Target: UPF0235 protein MNODULE_06625, from Nitrospirota: MESPFRPYKSGALLHLRVTPNASRDSIEGCVMGMLRLKLRAIPAEGTANAACIRYLSKLFSLPKSRLEIVRGEKFREKWIWFKEVDQSVLNQQLDKILQAAE
Starting antibody, VH and VL: VH: QVQLQQSGGGSVKPGGSLKLSCSASGFSITSYIMSWVRQTPEKRLEWVASMLSQSSPFYPDTVKGRFTISRDTVKNIVYLQMSSLRSEDTAMYYCVRNGSNDDYWGQGTTVTVSS VL: DVLLTQTPLSLPVSLGEQASISCRSSQSLLFSSGNSYLEWYLQKPGQSPKLLIYKASNRASGVPDRFSGSGSGTDFTLKISRVEAEDLGIYYCFQYNDFPETFGGGTKLEIK

Backbone model:
Amino acid sequence: MESPFRPYKSGALLHLRVTPNASRDSIEGCVMGMLRLKLRAIPAEGTANAACIRYLSKLFSLPKSRLEIVRGEKFREKWIWFKEVDQSVLNQQLDKILQAAE
Amino acid sequence: QVQLQQSGGGSVKPGGSLKLSCSASGFSITSYIMSWVRQTPEKRLEWVASMLSQSSPFYPDTVKGRFTISRDTVKNIVYLQMSSLRSEDTAMYYCVRNGSNDDYWGQGTTVTVSS
Amino acid sequence: DVLLTQTPLSLPVSLGEQASISCRSSQSLLFSSGNSYLEWYLQKPGQSPKLLIYKASNRASGVPDRFSGSGSGTDFTLKISRVEAEDLGIYYCFQYNDFPETFGGGTKLEIK
């Protein structure tokens, strides 16, 4: 499985696609190096972005301040900087998260 | 060993085009953010392109619309297509593999744009 | 965009002398963890830039301990305790706190 994380300045960059207006927040897997999420939040004026950051913060047990959208703020496809955490740690956490979901 | 081997530079007249190549070995270019940084004759450094993922190029306004970053994942090569070149584009162009705290830079390729 | 101003532009020194280079940012580079997202690079003659310092004060792998970075927020300093011939070249600060990431204008370290 190709990781959706790449090394990036003092951390890693996550490649992500968000589907808003879902019945629940859920992680839908990783396809071609892109993590897919469903979020309950509606796609209005940053609401989905805030929900995305909250959900990722919970999933990876990192403070919201460690996560920043660097591209794709107005699109479903986003790149999120995970600050001050190694890609290897994030890959291990993601593997556990994905195994628990299936 | 990580290596970035650059080629494709040269001299062109204003309005001309060049395509720079950066051949990577020791890693897959799909696993890293690949960038181009240029150094002017005055020794100023300026970022000019990044490839965040296969379909996600990113450019500053100074080169947007004129420069295109692309890649061949089979040959493991990153390209910079430069069009509508101007004298201010004269620089040493570096291919860069971005990392957490261990960026790797190619040897540089000179581009000269003059009458 | 974040402007990084380096001083001096040129710094002549004698071998074995201490050198001090300043970088001032137009905006704070301080992250909530207490780290400042500033790097220092050295470009030796005929070479590409190499990372020296990340997060303002952490030496990159293989960098001698005569190099030290300090400062926080907006004001940063790179010090070389005893300059050696291999330290000559152009020093750049670089910020990665705000997009787009930007370089300082450079400081040339050269022999008197």
């Amino acid at each position: 499985m190709e990781s959706p994380f790449r090394p990036y300045k003092s951390g890693a960059l996550l490649h992500l696609r968000v589907t808003p207006n879902a019945s629940r927040d859920s992680i839908e897997g990783c396809v071609m190096g892109m993590l897919r999420l469903k979020l309950r939040a509606i796609p209005a004026e940053g609401t989905a972005n805030a929900a995305c950051i909250r959900y990722l913060s919970k999933l990876f047990s990192l403070p919201k301040s460690r996560l920043e959208i660097v591209r794709g703020e107005k699109f479903r496809e986003k790149w999120i900087w995970f600050k001050e955490v190694d890609q290897s740690v994030l890959n291990q956490q993601l593997d556990k998260i994905l195994q628990a979901a299936e | 060993q990580v290596q970035l081997q650059q080629s494709g530079g040269g001299s062109v007249k204003p309005g001309g085009s060049l395509k720079l190549s950066c051949s990577a070995s020791g890693f897959s270019i799909t696993s890293y953010i690949m960038s181009w940084v240029r150094q002017t004759p005055e020794k100023r450094l300026e970022w000019v392109a990044s490839m965040l993922s296969q379909s996600s190029p990113f450019y500053p306004d100074t080169v947007k619309g004129r420069f295109t970053i692309s890649r061949d994942t089979v040959k493991n090569i990153v390209y910079l297509q430069m069009s509508s070149l101007r004298s201010e584009d004269t620089a040493m162009y570096y291919c860069v593999r971005n990392g957490s705290n261990d960026d790797y830079w190619g040897q540089g390729t000179t581009v000269t744009v003059s009458s | 965009d974040v402007l990084l101003t380096q001083t001096p532009l040129s710094l002549p020194v004698s071998l074995g002398e201490q050198a001090s280079i300043s970088c001032r940012s137009s905006q704070s580079l301080l992250f909530s963890s207490g780290n400042s997202y500033l790097e220092w690079y050295l470009q030796k003659p005929g070479q590409s830039p190499k990372l020296l310092i990340y997060k303002a004060s952490n030496r990159a792998s293989g960098v001698p301990d005569r190099f030290s970075g300090s400062g926080s927020g907006t004001d940063f300093t790179l010090k070389i305790s005893r300059v050696e011939a291999e330290d000559l070249g152009i020093y750049y600060c670089f910020q990665y706190n705000d997009f787009p990431e930007t370089f300082g204008g450079g400081t040339k370290l050269e022999i008197k």

All structures and outcomes here are computed: each reports a predicted change in binding, not a measured one.

## Round 1: VH positions 32 and 56

Two substitutions go into VH together: Y to W at position 32 and S to E at position 56 (numbering is sequential along each chain). In the starting design, the first reference, Y32 sits in CDR-H1 against target P7. S56, in CDR-H2, lies at the edge of contact with target R71 and W79.

The pair is predicted to be strongly deleterious, so the reference stands. In the model W32 still rests on P7, but E56 comes close to target E77, which is also negative. Repulsion there may contribute, though the two changes are not separated.

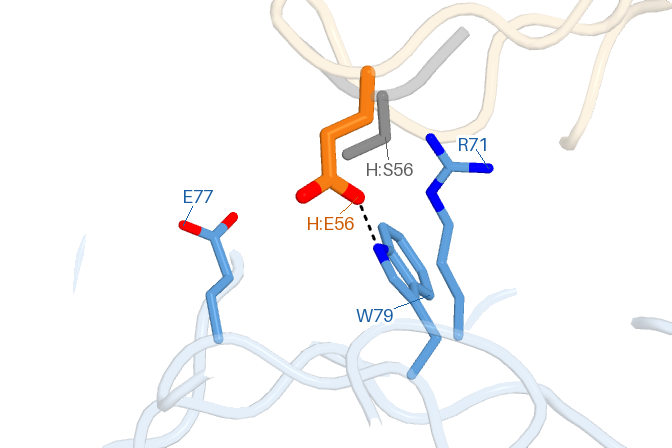
VH S56E in close-up, with the old side chain gray, the new one orange and target residues R71, E77 and W79 blue. Throughout, dashed lines are the polar contacts of just the one model drawn; the description keeps to bonds found in a majority of the models.

## Round 2: VH positions 32 and 56

The same two VH positions change again, now Y to M at position 32 and S to I at position 56. The old residues are those of round 1: Y32 against target P7, and S56 lightly touching R71 and W79.

A much weaker binder is expected, and the reference is kept. The model gives no reliable placement for either new side chain, so contacts cannot explain the result. M32 does give up an aromatic ring and I56 a small polar group; either loss could matter.

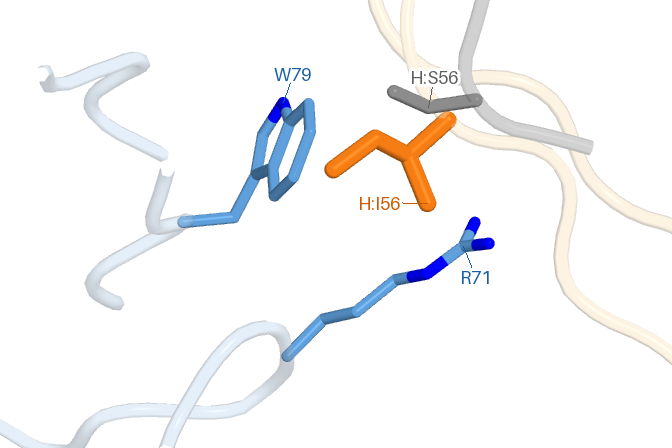
VH S56I laid onto the earlier design's pose, near target residues R71 and W79.

## Round 3: VH position 53 and VL position 94

One substitution falls in each chain: S to K at VH position 53, and F to G at VL position 94. S53, in CDR-H2, packs against target W79. F94, in CDR-L3, makes only marginal contact with target K9.

The modelled interaction gets much weaker, and neither change is carried forward. Neither new residue is placed with confidence. K53 is longer and positively charged where a small neutral side chain met W79, which may be a poor exchange, but the loss of F94 could equally be involved.

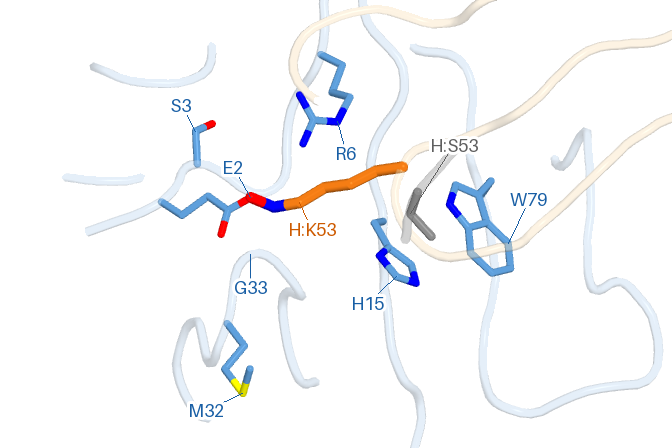
VH S53K in close-up, with target residues E2, S3, R6, H15, M32, G33 and W79.

## Round 4: VH position 103 and VL position 31

Here VH takes D to Y at position 103, and VL takes F to Y at position 31. D103, in CDR-H3, forms a salt bridge with target K9. F31, in CDR-L1, packs among target S65, R66, K83 and E84.

The double change is predicted to be plainly deleterious, and the reference remains. Y103 hardly meets K9. Y31 keeps K83 and gains a hydrogen bond to the backbone of S65, while VL K55 picks up a salt bridge with target E84. Against that, VL S33 loses its hydrogen bond to E84, and VL E39 and Y41 lose contacts with K9. The likeliest cost is the missing negative charge beside K9, since tyrosine cannot replace that salt bridge.

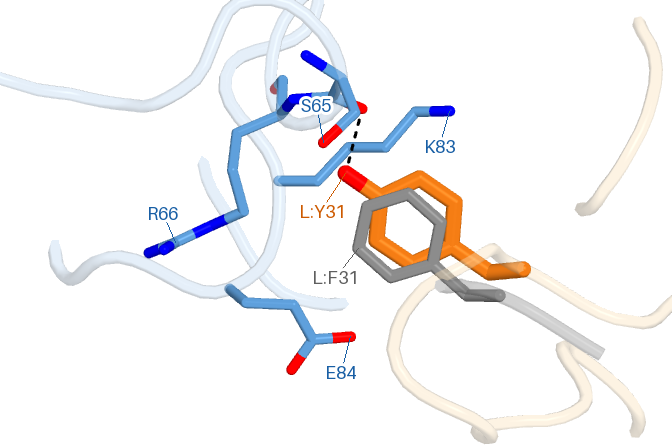
VL F31Y in close-up, with target residues S65, R66, K83 and E84.

## Round 5: VH position 56 and VL position 97

VH position 56 goes from S to A, and VL position 97 from N to Y. S56 touches target R71 and W79 only lightly; N97, in CDR-L3, has similarly slight contact with target W81.

Binding is expected to be much weaker, so both substitutions are dropped. The model is not sure where either residue goes. A56 lacks the serine's hydroxyl, and Y97 is far bulkier than asparagine; the round cannot say which change does the harm.

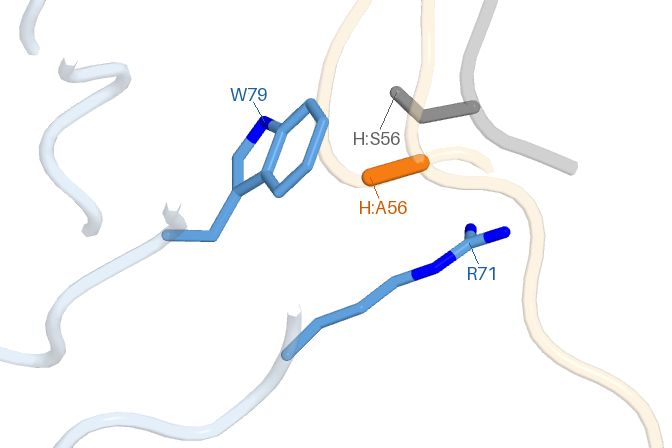
VH S56A laid onto the earlier design's pose, near target residues R71 and W79.

## Round 6: VL positions 33 and 96

Both substitutions are in VL: S to A at position 33 and Y to W at position 96. S33, in CDR-L1, hydrogen-bonds to target E84. Y96, in CDR-L3, packs on target K9 and W81 and hydrogen-bonds to S10.

The combination is predicted to be strongly deleterious, leaving the reference in place. No trustworthy pose emerges for A33 or W96. Alanine cannot make a side-chain hydrogen bond to E84, and tryptophan is larger than tyrosine. Either may contribute.

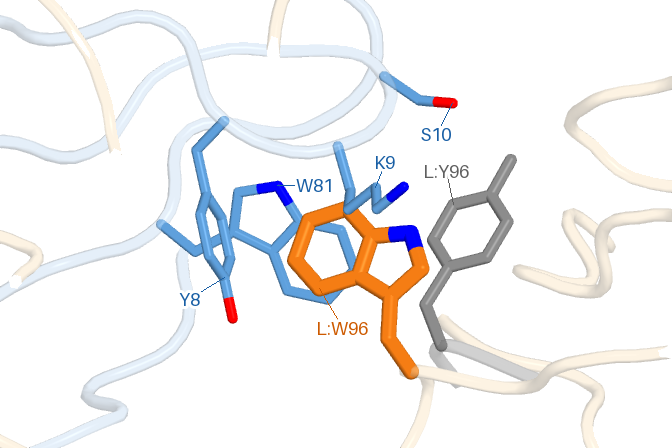
VL Y96W laid onto the earlier design's pose, near target residues Y8, K9, S10 and W81.

## Round 7: VH position 29

A single substitution, I to V at position 29 of VH, trims a CDR-H1 side chain that has no lasting contact with the target.

It is predicted to be neutral, and the reference is not replaced. V29 also stays clear of the target, although VL K55 now packs on target S10. A small change between two greasy side chains away from the interface would be expected to matter little.

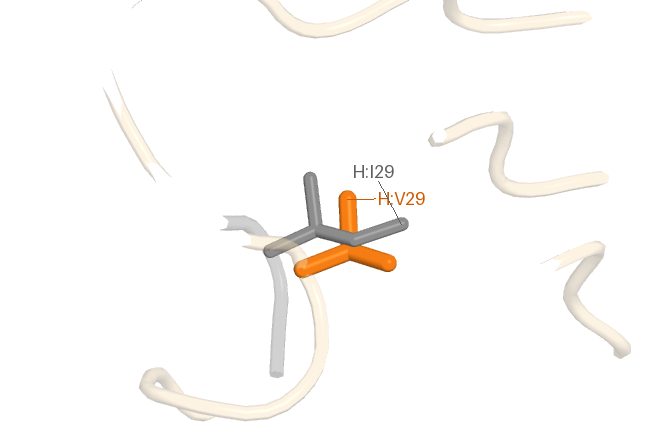
VH I29V in close-up; no target residue is close enough to be drawn.

## Round 8: VH position 31

VH position 31, in CDR-H1, changes from S to W. The serine lies at the margin of the interface, just reaching target R6 and P7.

A much weaker binder is expected from this one substitution, and S31 is retained. The position of W31 is uncertain in the model. Its bulk is the plausible problem, as a large ring system replaces a very small side chain close to the target.

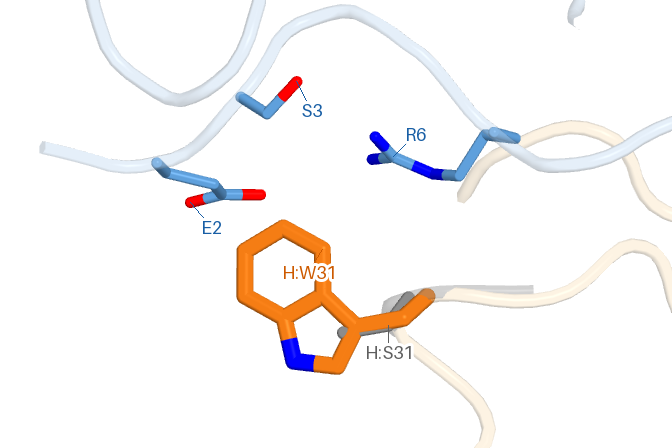
VH S31W in close-up, with target residues E2, S3 and R6.

## Round 9: VH position 99 and VL position 37

This round joins G to L at VH position 99 with Y to Q at VL position 37. G99, in CDR-H3, passes near target P7, Y8 and K9. Y37, in CDR-L1, packs on target W81 and E84 and hydrogen-bonds to E84.

The modelled interaction becomes much weaker, and the reference holds. Neither replacement has a dependable pose. L99 adds bulk where there was no side chain, while Q37 removes an aromatic ring from beside W81. Both are possible causes, and the round does not divide the blame.

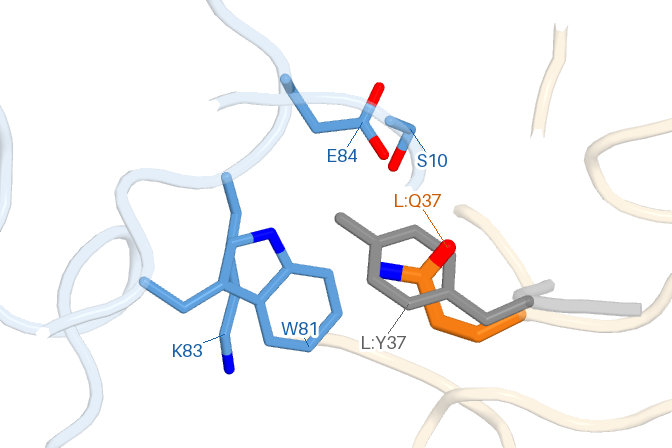
VL Y37Q in close-up, with target residues S10, W81, K83 and E84.

## Round 10: VH position 57

P to I at VH position 57 is the only change. P57, in CDR-H2, makes a hydrogen bond through its backbone to target R71.

The substitution is predicted to be beneficial, and the design carrying I57 becomes the reference. Yet I57 has no lasting target contact, the backbone hydrogen bond is gone, and VH L52 no longer packs on R71. The contacts do not explain the gain.

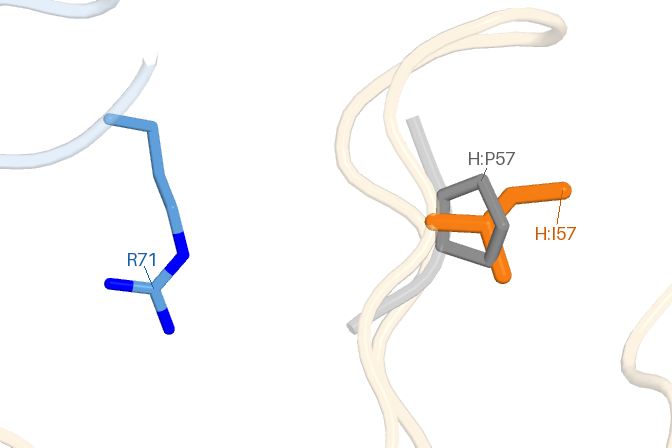
VH P57I in close-up, with target residue R71.

## Round 11: VL position 39

With I57 in place, VL position 39 changes from E to Q. E39, in CDR-L1, packs on target K9 and forms a salt bridge with it.

This is predicted to be strongly deleterious, so E39 stays. The model finds no settled position for Q39. The two side chains are similar in size, but glutamine is neutral, so the probable loss is the charge pairing with K9.

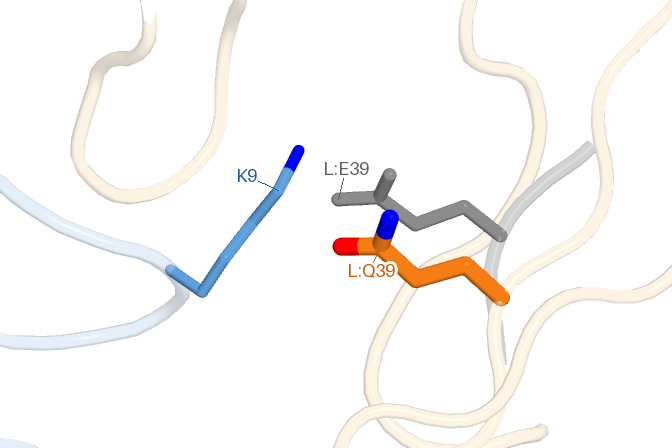
VL E39Q in close-up, with target residue K9.

## Round 12: VH positions 55 and 98

Two VH loops change: S to T at position 55 and N to V at position 98. S55, in CDR-H2, hydrogen-bonds to target E77. N98, in CDR-H3, only grazes target P7.

Together they are expected to give a stronger binder, and both enter the new reference alongside I57. T55 now has only slight contact with H15 and E77, so its hydrogen bond is lost. V98 packs on target Y8. VH I33 gains contact with R6, and VL Y37 with K83. A greasy valine against the tyrosine ring may be part of the benefit, though T55 was not tested apart from it.

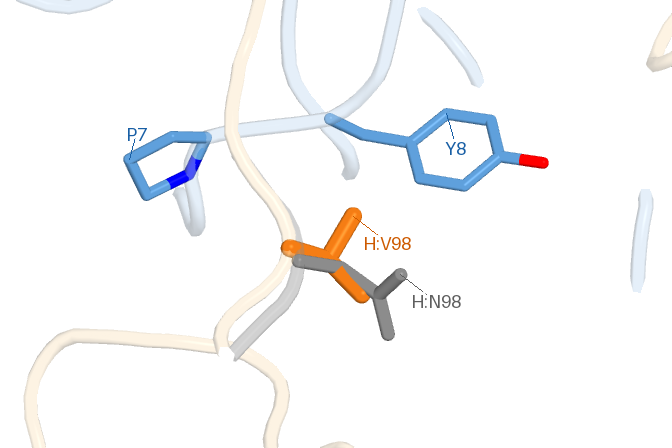
VH N98V in close-up, with target residues P7 and Y8.

## Round 13: VH positions 55 and 58

Position 55 of VH returns from T to S, while position 58 goes from F to Y. T55 lies loosely near target H15 and E77; F58, also in CDR-H2, packs on target R71.

The pair is predicted to be about neutral, and the reference keeps T55 and F58. S55 has the same loose contacts as the threonine, and Y58 still packs on R71. Keeping an aromatic ring beside R71 probably accounts for much of the similarity.

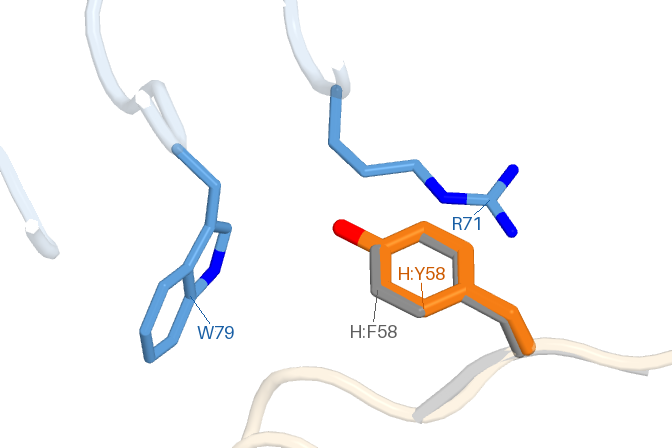
VH F58Y in close-up, with target residues R71 and W79.

## Round 14: VL positions 31 and 37

Two CDR-L1 substitutions are made together in VL: F to G at position 31 and Y to E at position 37. In the reference, F31 packs on target S65, K83 and E84. Y37 packs on S10, W81 and K83 and hydrogen-bonds to E84.

The modelled interaction gets stronger, and both changes are carried forward. G31 has only faint contact with K83. E37 still packs on W81 and forms a salt bridge with K83, despite lying near the like-charged E68. VH S100 and N101 gain hydrogen bonds to target K9 and S10, while VL S33, Y41 and Y96 each lose one. The new charge pairing with K83 is a likely contributor, but the share due to G31 is unknown.

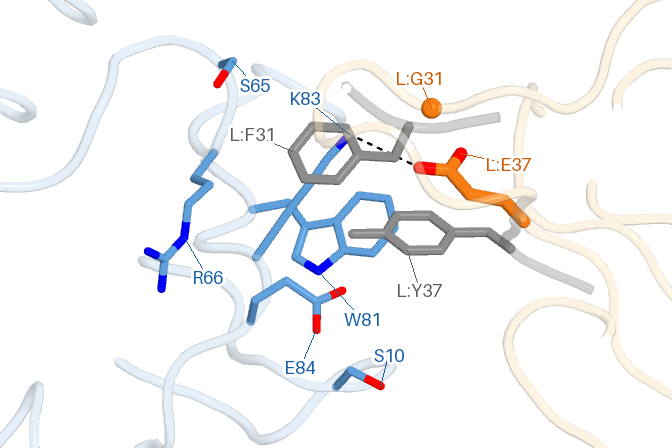
VL Y37E and F31G in close-up, with target residues S10, S65, R66, W81, K83 and E84.

## Round 15: VL position 96

VL position 96 changes from Y to T. In the current reference, Y96 packs on target K9 and W81.

Predicted binding is much weaker, and Y96 is kept. T96 still meets K9 but not W81. VL S33 regains its hydrogen bond to E84, yet the VH S100 and N101 hydrogen bonds gained in round 14 disappear, and E37 now lies near the like-charged E84. The smaller, non-aromatic side chain probably cannot cover W81 as tyrosine does.

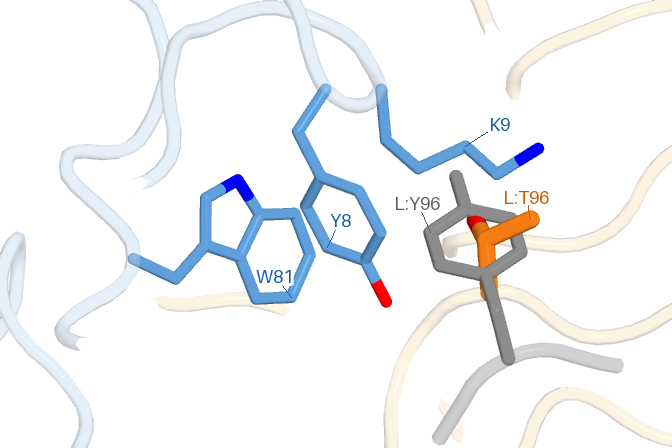
VL Y96T in close-up, with target residues Y8, K9 and W81.

## The design that stands

The last reference is the round 14 design, with VH T55, I57 and V98 and VL G31 and E37. It is predicted to be a much stronger binder than the starting antibody.

Final antibody, VH and VL: VH: QVQLQQSGGGSVKPGGSLKLSCSASGFSITSYIMSWVRQTPEKRLEWVASMLSQTSIFYPDTVKGRFTISRDTVKNIVYLQMSSLRSEDTAMYYCVRVGSNDDYWGQGTTVTVSS VL: DVLLTQTPLSLPVSLGEQASISCRSSQSLLGSSGNSELEWYLQKPGQSPKLLIYKASNRASGVPDRFSGSGSGTDFTLKISRVEAEDLGIYYCFQYNDFPETFGGGTKLEIK

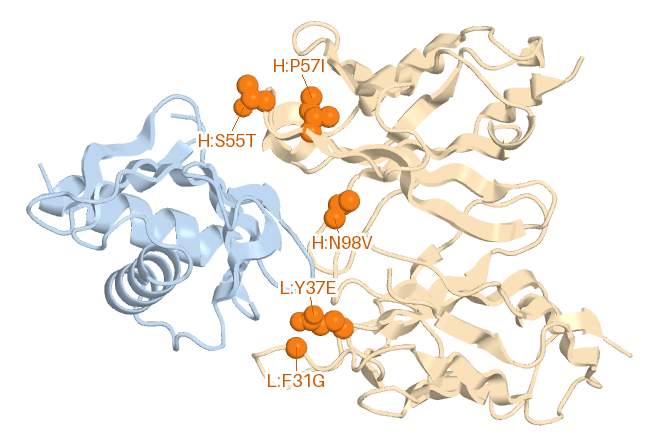
The whole final complex, target pale blue and binder pale orange, with side chains that differ from the start shown as orange spheres.

## What this target wants from a binder

The predictions favor negative charge around target K9. VL E39 and VH D103 both pair with it in the final model. Neutralizing E39 alone is predicted to be costly; the evidence for D103 comes from a paired change. VL E37 adds a salt bridge with K83 and is favored together with G31, whereas glutamine at 37 fared badly alongside a second change.

Aromatic and greasy side chains suit the flatter contacts. VL Y96 covers W81 and K9, and losing its ring is predicted to be strongly harmful. VH F58 packs on R71, where tyrosine also seems tolerated. VH V98 meets Y8, and VH Y32 meets P7, though every test of those two positions was a paired one.

Small residues appear to serve best at VH 31, 53, 56 and 99. Only position 31 was tested alone, and there tryptophan is the thing to avoid. At 56, glutamate, isoleucine and alanine all came out much weaker, each with a partner change, so serine is the cautious choice; in the final model it hydrogen-bonds to W79. VH I57 is favored for reasons the contacts do not show.